# Reading a Nanobody Interface on TfoX

## The target and its site

The target was the competence protein TfoX from an unclassified Treponema, and the sequence used may be one domain of it. TfoX proteins are best known as regulators of natural competence, the uptake of DNA by bacteria.

Target sequence: MTSVRDLANIGSVVAAELESVGIETAEELRALGSVRAGIVLKANHFHVCASKLYGLEGAIRGVRWHDIPEDERRRLRRELEGFGGDSQG

The binder was a nanobody, a single antibody domain that usually contacts its target through three loops, CDR1, CDR2 and CDR3. Both chains are numbered sequentially from their first residue.

Starting nanobody: QVQLVESGGGLVRTGGSLRLSCAASGSNSKFKHFKWYRQAPGLQREWIATINRKPGNLYASSVEGRFTGSRENEETVYLYLNNLEPEDTAVYYCEVNPEGGKRSYWGQGTQVTVSS

Predicted complex (target, then binder):
Amino acid sequence: MTSVRDLANIGSVVAAELESVGIETAEELRALGSVRAGIVLKANHFHVCASKLYGLEGAIRGVRWHDIPEDERRRLRRELEGFGGDSQG
Amino acid sequence: QVQLVESGGGLVRTGGSLRLSCAASGSNSKFKHFKWYRQAPGLQREWIATINRKPGNLYASSVEGRFTGSRENEETVYLYLNNLEPEDTAVYYCEVNPEGGKRSYWGQGTQVTVSS
């Protein structure tokens, strides 16, 4: 059982945000998915920019977020935007 | 100290439904989250749901749309299992952390068996 605080791509601020909404372990984050984790964070008034979304996905895959293919990063952005209407930074 | 009792498991056919319950008792501890896990024989325990009052319930993608949690009161939560498939066969466990989050308490589990 690995805490989200121990994941690469997840800094202390993002880890605290995840924990505050009940996402405490790597298993929970992986099983939930990066897009839904982002939706939950946005619903709790945390800002979720593209780089944060990619960091969540990179943490789930165990790779640096830069190594996620561009077409997949674009898909993630579209999915997150489809659930949220908020402006993003 | 906290004791958890899961119940409601049983044998059902594919497509069936069950309601699991988790009742916590103890020294009036407050529990922010109730978590549900399941474990099939020979496999690792899998997180499937977190029941919150706020921000709301979280579900693993494998059960999203089929399982629904609810919190009846400070000490009791339910997990409604719908459209069950043989792959859902497992022992289902409830977990809580009292406020402060350092120690987990687990029930002994309730068996769910889904026949094809």
């Amino acid at each position: 059982m690995t805490s989200v605080r121990d994941l690469a791509n997840i800094g202390s601020v993002v880890a605290a945000e995840l924990e505050s909404v009940g996402i405490e372990t790597a298993e929970e984050l992986r099983a939930l998915g990066s897009v839904r984790a982002g939706i939950v964070l946005k619903a709790n008034h945390f800002h979720v920019c593209a780089s944060k979304l990619y960091g969540l996905e990179g943490a789930i895959r165990g790779v640096r977020w830069h190594d996620i293919p561009e077409d997949e990063r674009r898909r993630l952005r579209r999915e997150l935007e489809g659930f949220g209407g908020d402006s993003q930074g | 100290q906290v004791q958890l009792v899961e119940s409601g498991g049983g044998l059902v056919r594919t497509g069936g439904s069950l309601r699991l319950s988790c009742a916590a008792s103890g020294s009036n501890s407050k529990f922010k989250h109730f978590k549900w896990y399941r474990q099939a024989p020979g496999l690792q325990r899998e997180w499937i749901a977190t029941i919150n009052r706020k921000p709301g319930n979280l579900y693993a993608s494998s059960v999203e749309g089929r399982f629904t949690g609810s919190r009846e009161n400070e000490e009791t939560v339910y997990l409604y299992l719908n459209n069950l498939e043989p792959e859902d066969t497992a022992v289902y466990y409830c977990e809580v952390n009292p406020e402060g989050g350092k120690r987990s308490y687990w029930g002994q589990g309730t068996q769910v068996t889904v026949s094809s």

Every structure and every outcome described here was computed, and none of it is a laboratory measurement of binding.

The site on TfoX combined helical surface with a short loop. The loop residues Gly22, Ile23 and Glu24 lay between helical stretches that included Glu19 to Val21 on one side and Glu27 to Arg36 on the other, with Val40 and Asn44 further along the chain. The site was therefore mixed: acidic at Glu19, Glu24, Glu27 and Glu28, greasy at Val21, Ala31, Leu32 and Val40, and basic at Arg36.

In the starting model, the nanobody's Lys35 formed salt bridges with target Glu24 and Glu28, and its Tyr37 hydrogen-bonded to Glu28. His33 packed against Gly22, Pro55 against Val21 and Asn44, and Leu58 against Gly22 and Val40. The framework contributed too. The backbone of Trp47 hydrogen-bonded to Glu27 while its side chain covered Glu28 and Ala31, Ser61 hydrogen-bonded to the backbone of Ala31, and Glu64 paired with Arg36.

## His33, Tyr59 and Asn97

Round 1 tested His33Gln, in CDR1. By the score it was neither superior nor inferior to the parent sequence, which stayed in place. His33 had packed against target Gly22. Gln33 made only light contact with Val21, Gly22 and Glu24. Both side chains are polar and of moderate size, which may be why the exchange mattered so little.

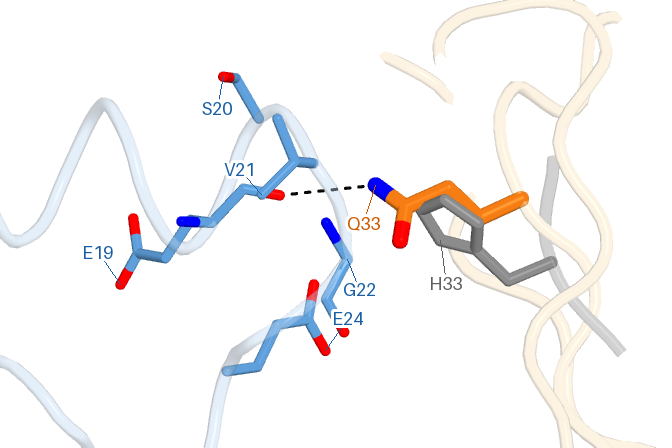
His33Gln in close-up, with the old side chain in gray, the new one in orange and target residues Glu19, Ser20, Val21, Gly22 and Glu24 in blue. Each close-up shows one of several predicted models, with close polar atoms joined by dashes; the text counts only contacts that most of the models share.

Round 2 combined two substitutions, Tyr59Lys in CDR2 and Asn97His in CDR3. The pair performed on a par with the parent sequence in silico, and neither change was kept. Tyr59 had grazed target Leu32 and Arg36, and Lys59 grazed only Leu32. Asn97 had lightly touched Glu24, a contact that His97 did not hold. The nanobody's Pro55 also lost its packing against Val21 and Asn44. The likeliest reading is that the contacts at 59 and 97 were too slight to count for much, though the pair cannot show what either change did alone.

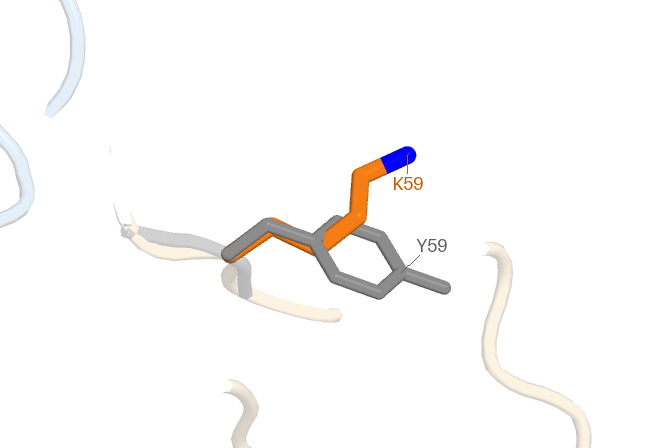
Tyr59Lys in close-up, with no target residue near enough to be drawn.

## Lys35 and Asn97, facing Glu24

Round 3 paired Lys35His, in CDR1, with Thr50His, in CDR2. The double variant was less likely to bind, by the model, and the parent sequence was retained. Lys35 had held salt bridges to target Glu24 and Glu28 and rested against Glu28, whereas Thr50 had only skimmed Gly22. The variant could not be placed with confidence, so it offered no new contacts to read. Histidine is shorter than lysine and often uncharged, so a weakened pairing with the two glutamates is a reasonable inference, but this round alone could not separate position 35 from position 50.

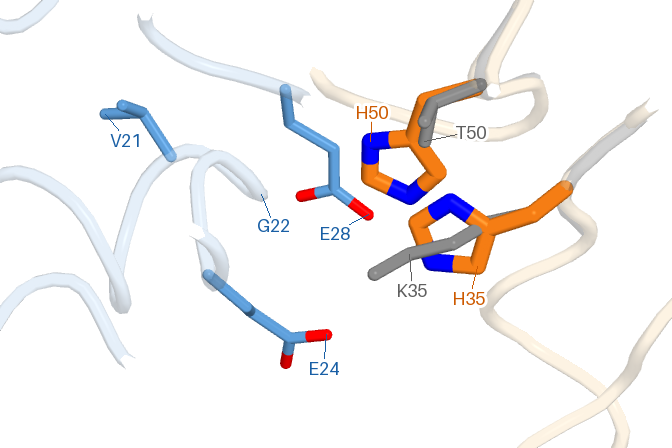
Lys35His and Thr50His laid onto the earlier design's pose, with target residues Val21, Gly22, Glu24 and Glu28.

Round 4 tested Asn97Ser, in CDR3. The model saw no real difference in the likelihood of binding, and the parent sequence carried on. Asn97 had brushed target Glu24, while the smaller Ser97 made no lasting contact with the target. Losing so light a touch probably cost little.

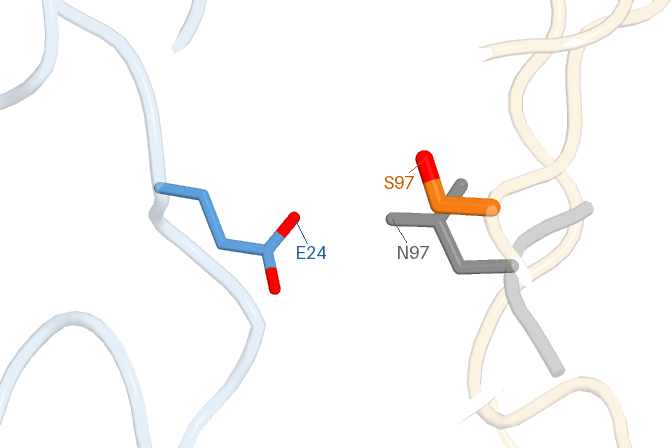
Asn97Ser in close-up beside target residue Glu24.

Round 5 tested Lys35Arg, in CDR1. The variant underperformed the parent sequence in silico and was set aside. Lysine and arginine are both positively charged, so the substitution preserved the charge that had met target Glu24 and Glu28. Even so, the model could not settle the arginine variant into a trustworthy position. Arginine is bulkier, with a broad, flat end group, and the space around residue 35 may not have accommodated it. Positive charge alone evidently did not satisfy the prediction.

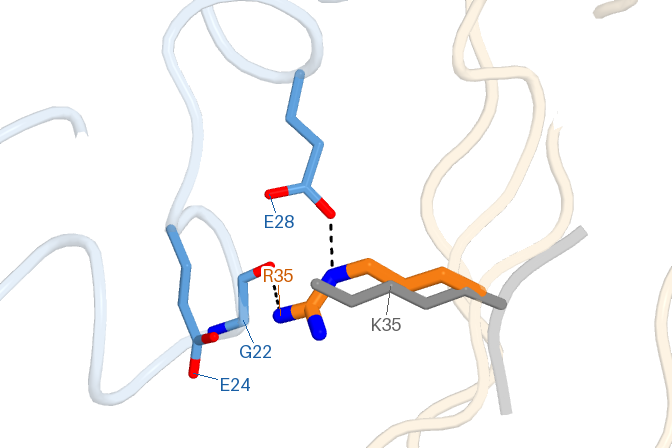
Lys35Arg in close-up, with target residues Gly22, Glu24 and Glu28.

Round 6 tested Asn97Arg, in CDR3. By the score it was level with the parent sequence, which remained the reference. On paper the contacts improved: Arg97 formed a salt bridge with target Glu24 where Asn97 had only touched it, and the nanobody's Lys32 gained a hydrogen bond to the backbone of Ser20. Opposite charges account for the new salt bridge, but the contacts do not explain why it brought no predicted gain.

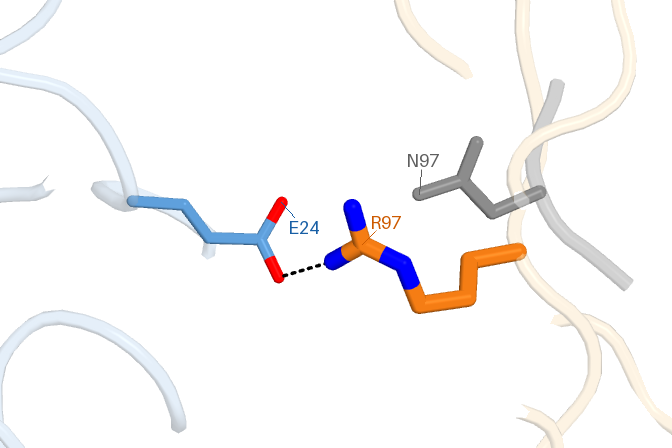
Asn97Arg in close-up beside target residue Glu24.

## Phe31, Lys32 and Pro55, towards Val21 and Asn44

Round 7 tested Phe31Tyr, in CDR1. The result was indistinguishable from the parent sequence in predicted binding, and Phe31 was kept. Neither Phe31 nor Tyr31 held a lasting contact with the target. The two side chains are both aromatic and differ by one hydroxyl group, so a neutral outcome was unsurprising.

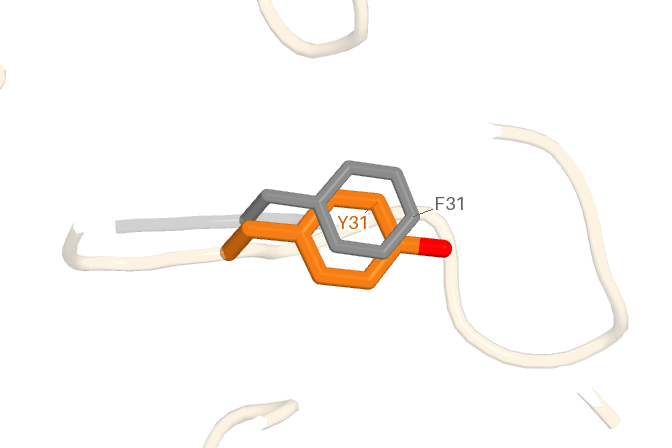
Phe31Tyr in close-up, with no target residue near enough to be drawn.

Round 8 combined Lys32Thr, in CDR1, with Pro55Ser, in CDR2. Together they neither outperformed nor underperformed the parent sequence in silico, so both original residues stayed. Lys32 had lightly met target Ser20, and Thr32 lost that touch. Pro55 had packed against Val21 and Asn44, while the small, polar Ser55 made only faint contact with Ser20, Val21 and Asn44. This patch apparently tolerated some loosening, although the joint test leaves open whether one change offset the other.

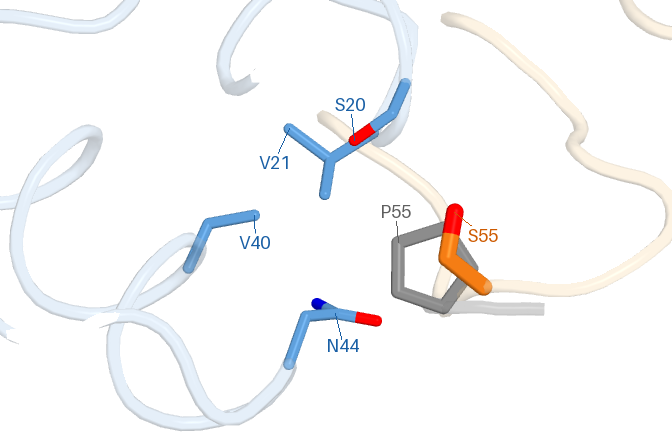
Pro55Ser in close-up, with target residues Ser20, Val21, Val40 and Asn44.

Round 9 tested Pro55Lys, in CDR2. The variant was about as likely to bind as the parent sequence, by the model, and was not carried forward. Pro55 had covered both Val21 and Asn44 on the target. Lys55 kept its packing against Asn44 but gave up Val21. Lysine's long chain can still cover a neighbour, which may have helped to balance the lost contact.

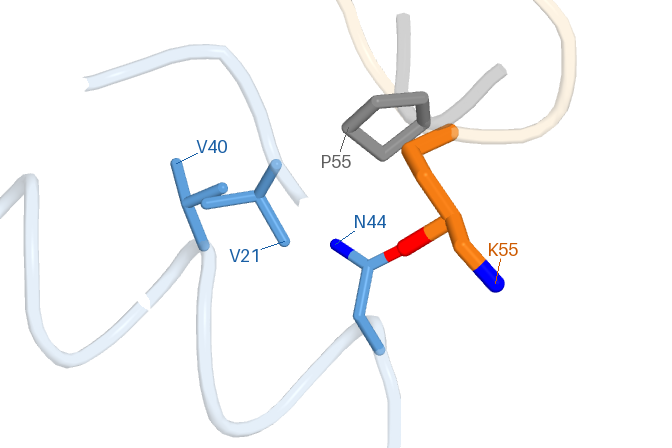
Pro55Lys in close-up, with target residues Val21, Val40 and Asn44.

## Lys35 and Asn52, around the Gly22 loop

Round 10 tested Lys35Leu, in CDR1. It was inferior to the parent sequence by the score, and Lys35 remained. Leucine carries no charge, so it could not replace the salt bridges from Lys35 to target Glu24 and Glu28, which probably explains at least part of the drop. No dependable placement emerged for the variant, so its actual contacts are unknown.

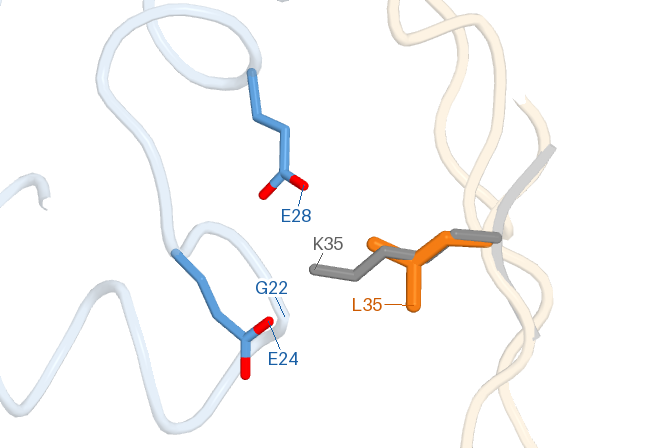
Lys35Leu laid onto the earlier design's pose, with target residues Gly22, Glu24 and Glu28.

Round 11 tested Asn52Gln, in CDR2. The variant outperformed the parent sequence in silico and became the new parent sequence. Asn52 had just reached target Val21, and the longer Gln52 lightly touched both Val21 and Gly22. Elsewhere the changes were mixed. His33 exchanged its packing on Gly22 for a hydrogen bond to Glu24, and Pro55 lost its packing against Val21 and Asn44. Glutamine's extra length may have helped at the loop, but the contacts do not clearly account for the gain.

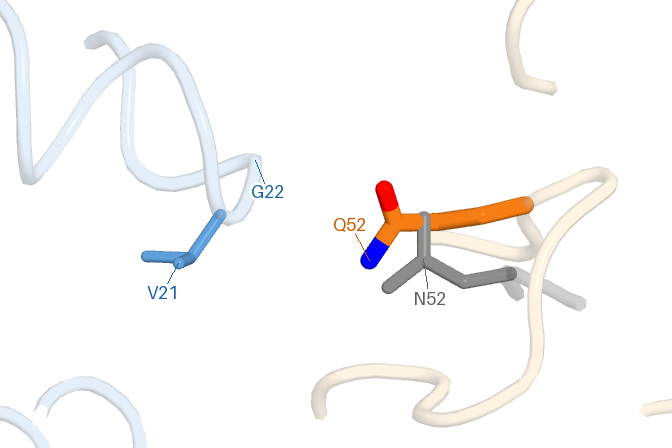
Asn52Gln in close-up, with target residues Val21 and Gly22.

Round 12 tested Lys35Arg again, now on the parent sequence carrying Gln52. This time the variant was far less likely to bind than its parent, by the model, and it was dropped. Lys35 was still bridging target Glu24 and Glu28 in the parent, and the arginine variant again lacked a reliable pose. As before, the charge was conserved while the size and shape changed, which points to fit as the probable difficulty.

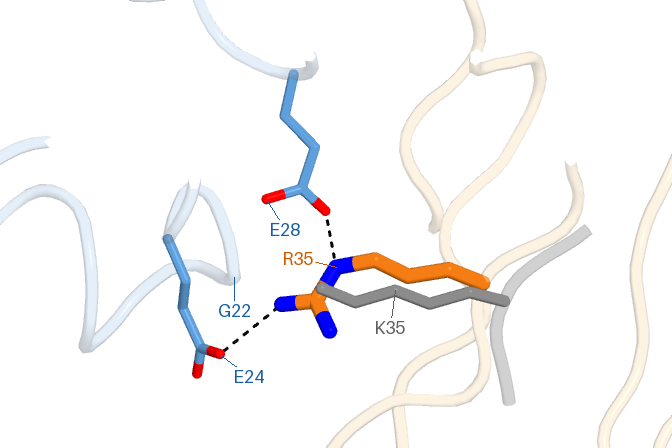
Lys35Arg in the Gln52 background, with target residues Gly22, Glu24 and Glu28.

## Leu58 and Lys35, between Val40 and Glu28

Round 13 tested Leu58Asp, in CDR2. The variant was far inferior to the parent sequence by the score, and Leu58 was retained. Leu58 had packed against target Gly22 and Val40, a contact that suits a greasy side chain. Aspartate is shorter and negatively charged, so it was probably a poor substitute beside Val40. The model could not position the variant confidently.

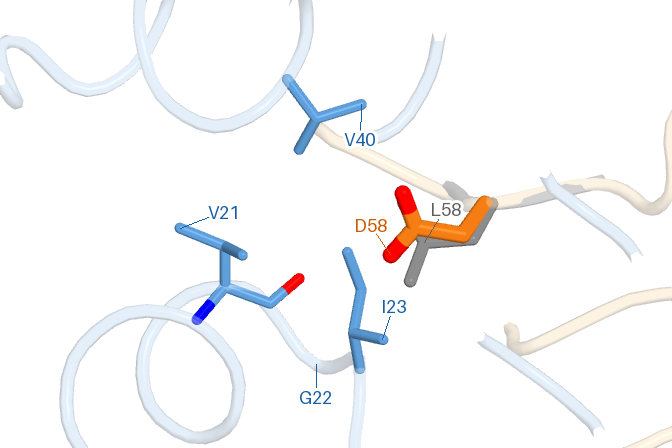
Leu58Asp laid onto the earlier design's pose, with target residues Val21, Gly22, Ile23 and Val40.

Round 14 combined Lys35Arg, in CDR1, with Leu58Phe, in CDR2. The double variant fell far below the parent sequence in predicted binding, and neither change was adopted. The parent had Lys35 bridging target Glu24 and Glu28, and Leu58 against Gly22 and Val40. No trustworthy arrangement replaced those contacts. Since Lys35Arg alone had already given a large drop in this same background, it may be enough to explain the result. Phenylalanine is greasy but larger than leucine, and its own effect remained hidden.

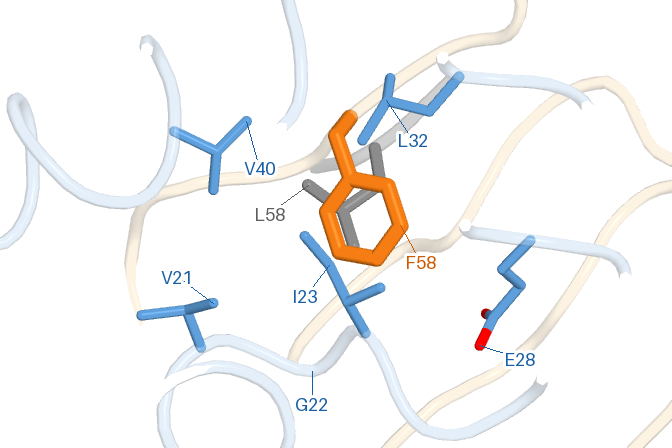
Leu58Phe in close-up, with target residues Val21, Gly22, Ile23, Glu28, Leu32 and Val40.

Round 15 paired Lys35Tyr, in CDR1, with Lys54His, in CDR2. In silico the pair underperformed the parent sequence by a wide margin, and the parent stood. Lys35 had supplied the salt bridges to target Glu24 and Glu28, while Lys54 had made only slight contact with Ser20 and Asn44. Tyrosine is normally uncharged, so losing those salt bridges is a plausible cause. The variant had no dependable pose, however, and any share belonging to Lys54His could not be separated.

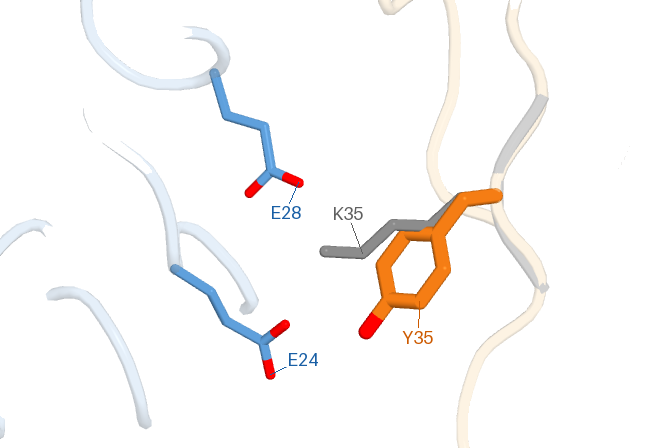
Lys35Tyr laid onto the earlier design's pose, with target residues Glu24 and Glu28.

## Lys102, His33 and Tyr59, from CDR3 back to the loop

Round 16 tested Lys102Asn, in CDR3. The variant was superior to the parent sequence by the score and took over as the parent sequence, now carrying Gln52 and Asn102. Neither Lys102 nor Asn102 held a steady contact with the target. The visible change was at a distance, where the nanobody's Pro55 regained its packing against Val21 and Asn44. The substitution removed a positive charge and shortened the side chain, but nothing in the contacts shows how that would have produced the gain.

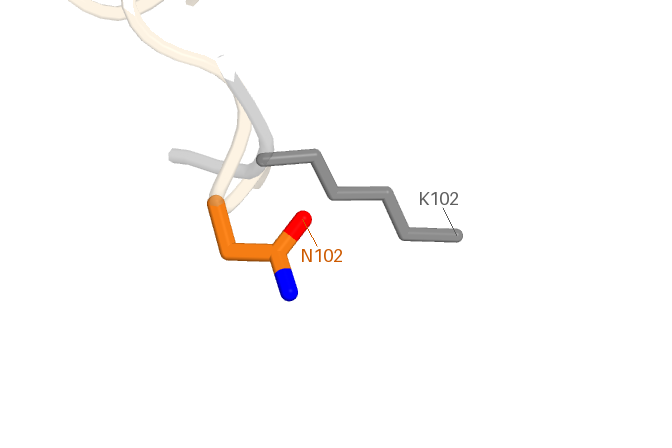
Lys102Asn in close-up, with no target residue near enough to be drawn.

Round 17 combined His33Arg, in CDR1, with Tyr59Leu, in CDR2. The double variant was far more likely to bind than the parent sequence, by the model, and both changes were carried forward. His33 had made one hydrogen bond to target Glu24. Arg33 formed a salt bridge with Glu24, used its side chain to hydrogen-bond to the backbone of Glu19, and packed against Gly22. Leu59 still made only light contact, now with Leu32 and Arg36 rather than Leu32 alone, and the nanobody's Glu64 gained packing against Arg36. The long, positively charged arginine suited this acidic corner and may well have driven much of the gain, but the two substitutions were never separated.

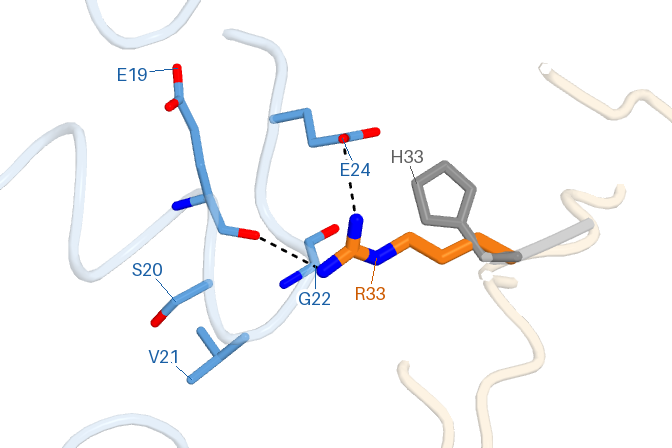
His33Arg in close-up, with target residues Glu19, Ser20, Val21, Gly22 and Glu24.

Round 18 tested Leu59Phe, in CDR2. Its predicted binding was essentially unchanged from the parent sequence, so Leu59 stayed. Leu59 had lightly touched target Leu32 and Arg36, and Phe59 kept only the touch on Leu32. Both side chains are greasy, and with so little contact at stake, the swap to an aromatic ring probably had little to act on.

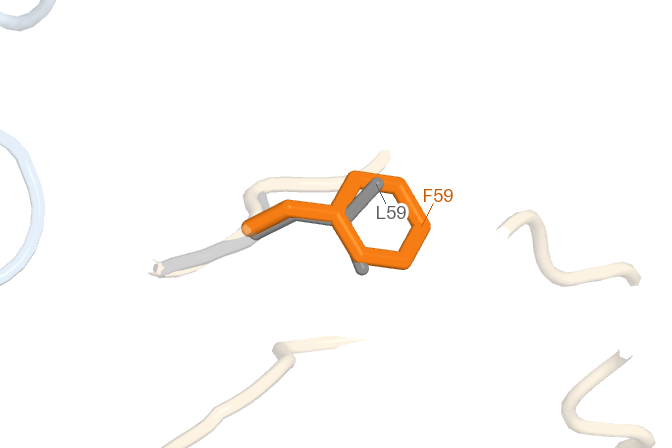
Leu59Phe in close-up, with no target residue near enough to be drawn.

Round 19 tested Ser29Gly, in CDR1. It matched the parent sequence in silico and was not adopted. Neither Ser29 nor Gly29 kept a lasting contact with the target. Removing a small side chain that lay away from the interface probably changed little that the model could register.

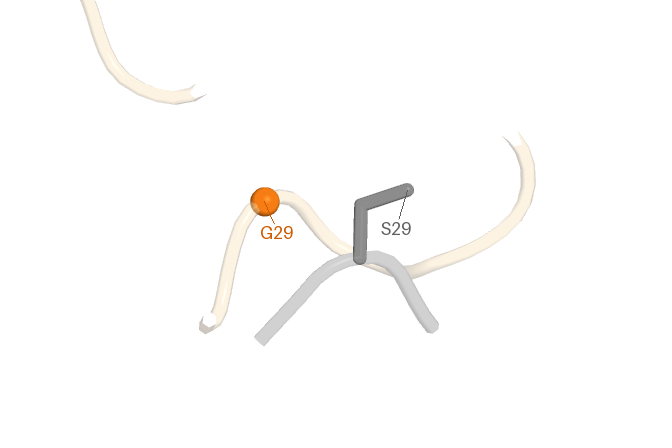
Ser29Gly in close-up, with no target residue near enough to be drawn.

## The final sequence and its complex

The best design overall was the parent sequence established in round 17. It differed from the start by His33Arg, Asn52Gln, Tyr59Leu and Lys102Asn, and it was far superior to the start by the score.

Final nanobody: QVQLVESGGGLVRTGGSLRLSCAASGSNSKFKRFKWYRQAPGLQREWIATIQRKPGNLLASSVEGRFTGSRENEETVYLYLNNLEPEDTAVYYCEVNPEGGNRSYWGQGTQVTVSS

The model was confident in this interface. Arg33 and Lys35 both paired with target Glu24, and Lys35 also reached Glu28. The side chain of Gln52 hydrogen-bonded to the backbone of Val21. Pro55 packed against Val21 and Asn44, and Leu58 against Gly22 and Val40. In the framework, the backbone of Trp47 hydrogen-bonded to Glu27 while its side chain spread over Glu27, Glu28, Ala31 and Leu32. Ser61 held the backbone of Ala31, and Glu64 packed against Arg36.

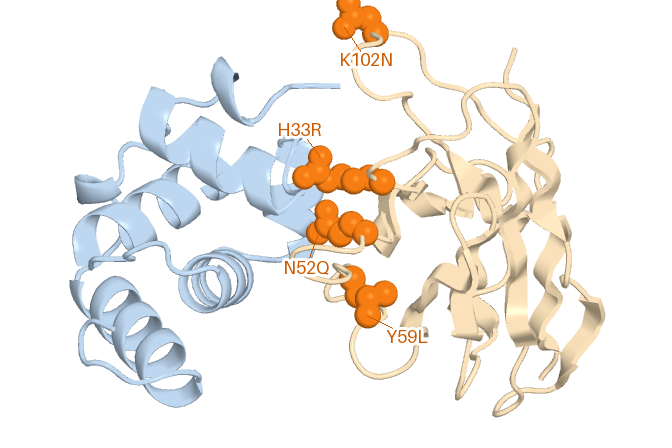
The whole final complex, with the target in pale blue, the nanobody in pale orange and the side chains that differ from the start shown as orange spheres.

## What this target wants from a binder

The predictions most consistently favored lysine at position 35, facing target Glu24 and Glu28. Arginine and leucine each lowered the ranking on their own, and histidine and tyrosine did so alongside a second change. Arginine's failure in two backgrounds suggests that this spot needs the right size and shape as well as a positive charge.

At position 33, the predictions favored a long, positively charged side chain that could reach Glu24 and Glu19. Arginine did this in the best design, but it arrived together with Tyr59Leu, so its own contribution is unproven. Glutamine there, tested in the starting background, was neutral.

Position 58 was best left as leucine against Gly22 and Val40. A negative charge there is something to avoid, while phenylalanine was never judged by itself. Glutamine at 52 and asparagine at 102 were each favored alone, although the contacts give no firm reason for either.

Other positions looked more forgiving. Position 97 tolerated serine and arginine, and position 55 accepted lysine, with serine also neutral in a pair. Position 59 took phenylalanine in place of leucine without a clear change. The contrast between Arg97 and Arg33 carries a wider lesson: a new salt bridge to Glu24 did not guarantee a better prediction, so an added contact is best treated as a clue and not as proof of improvement.

The framework contacts from Trp47, Ser61 and Glu64 recurred in the final model, but none of those residues was varied. Keeping them is the cautious choice, not a tested rule.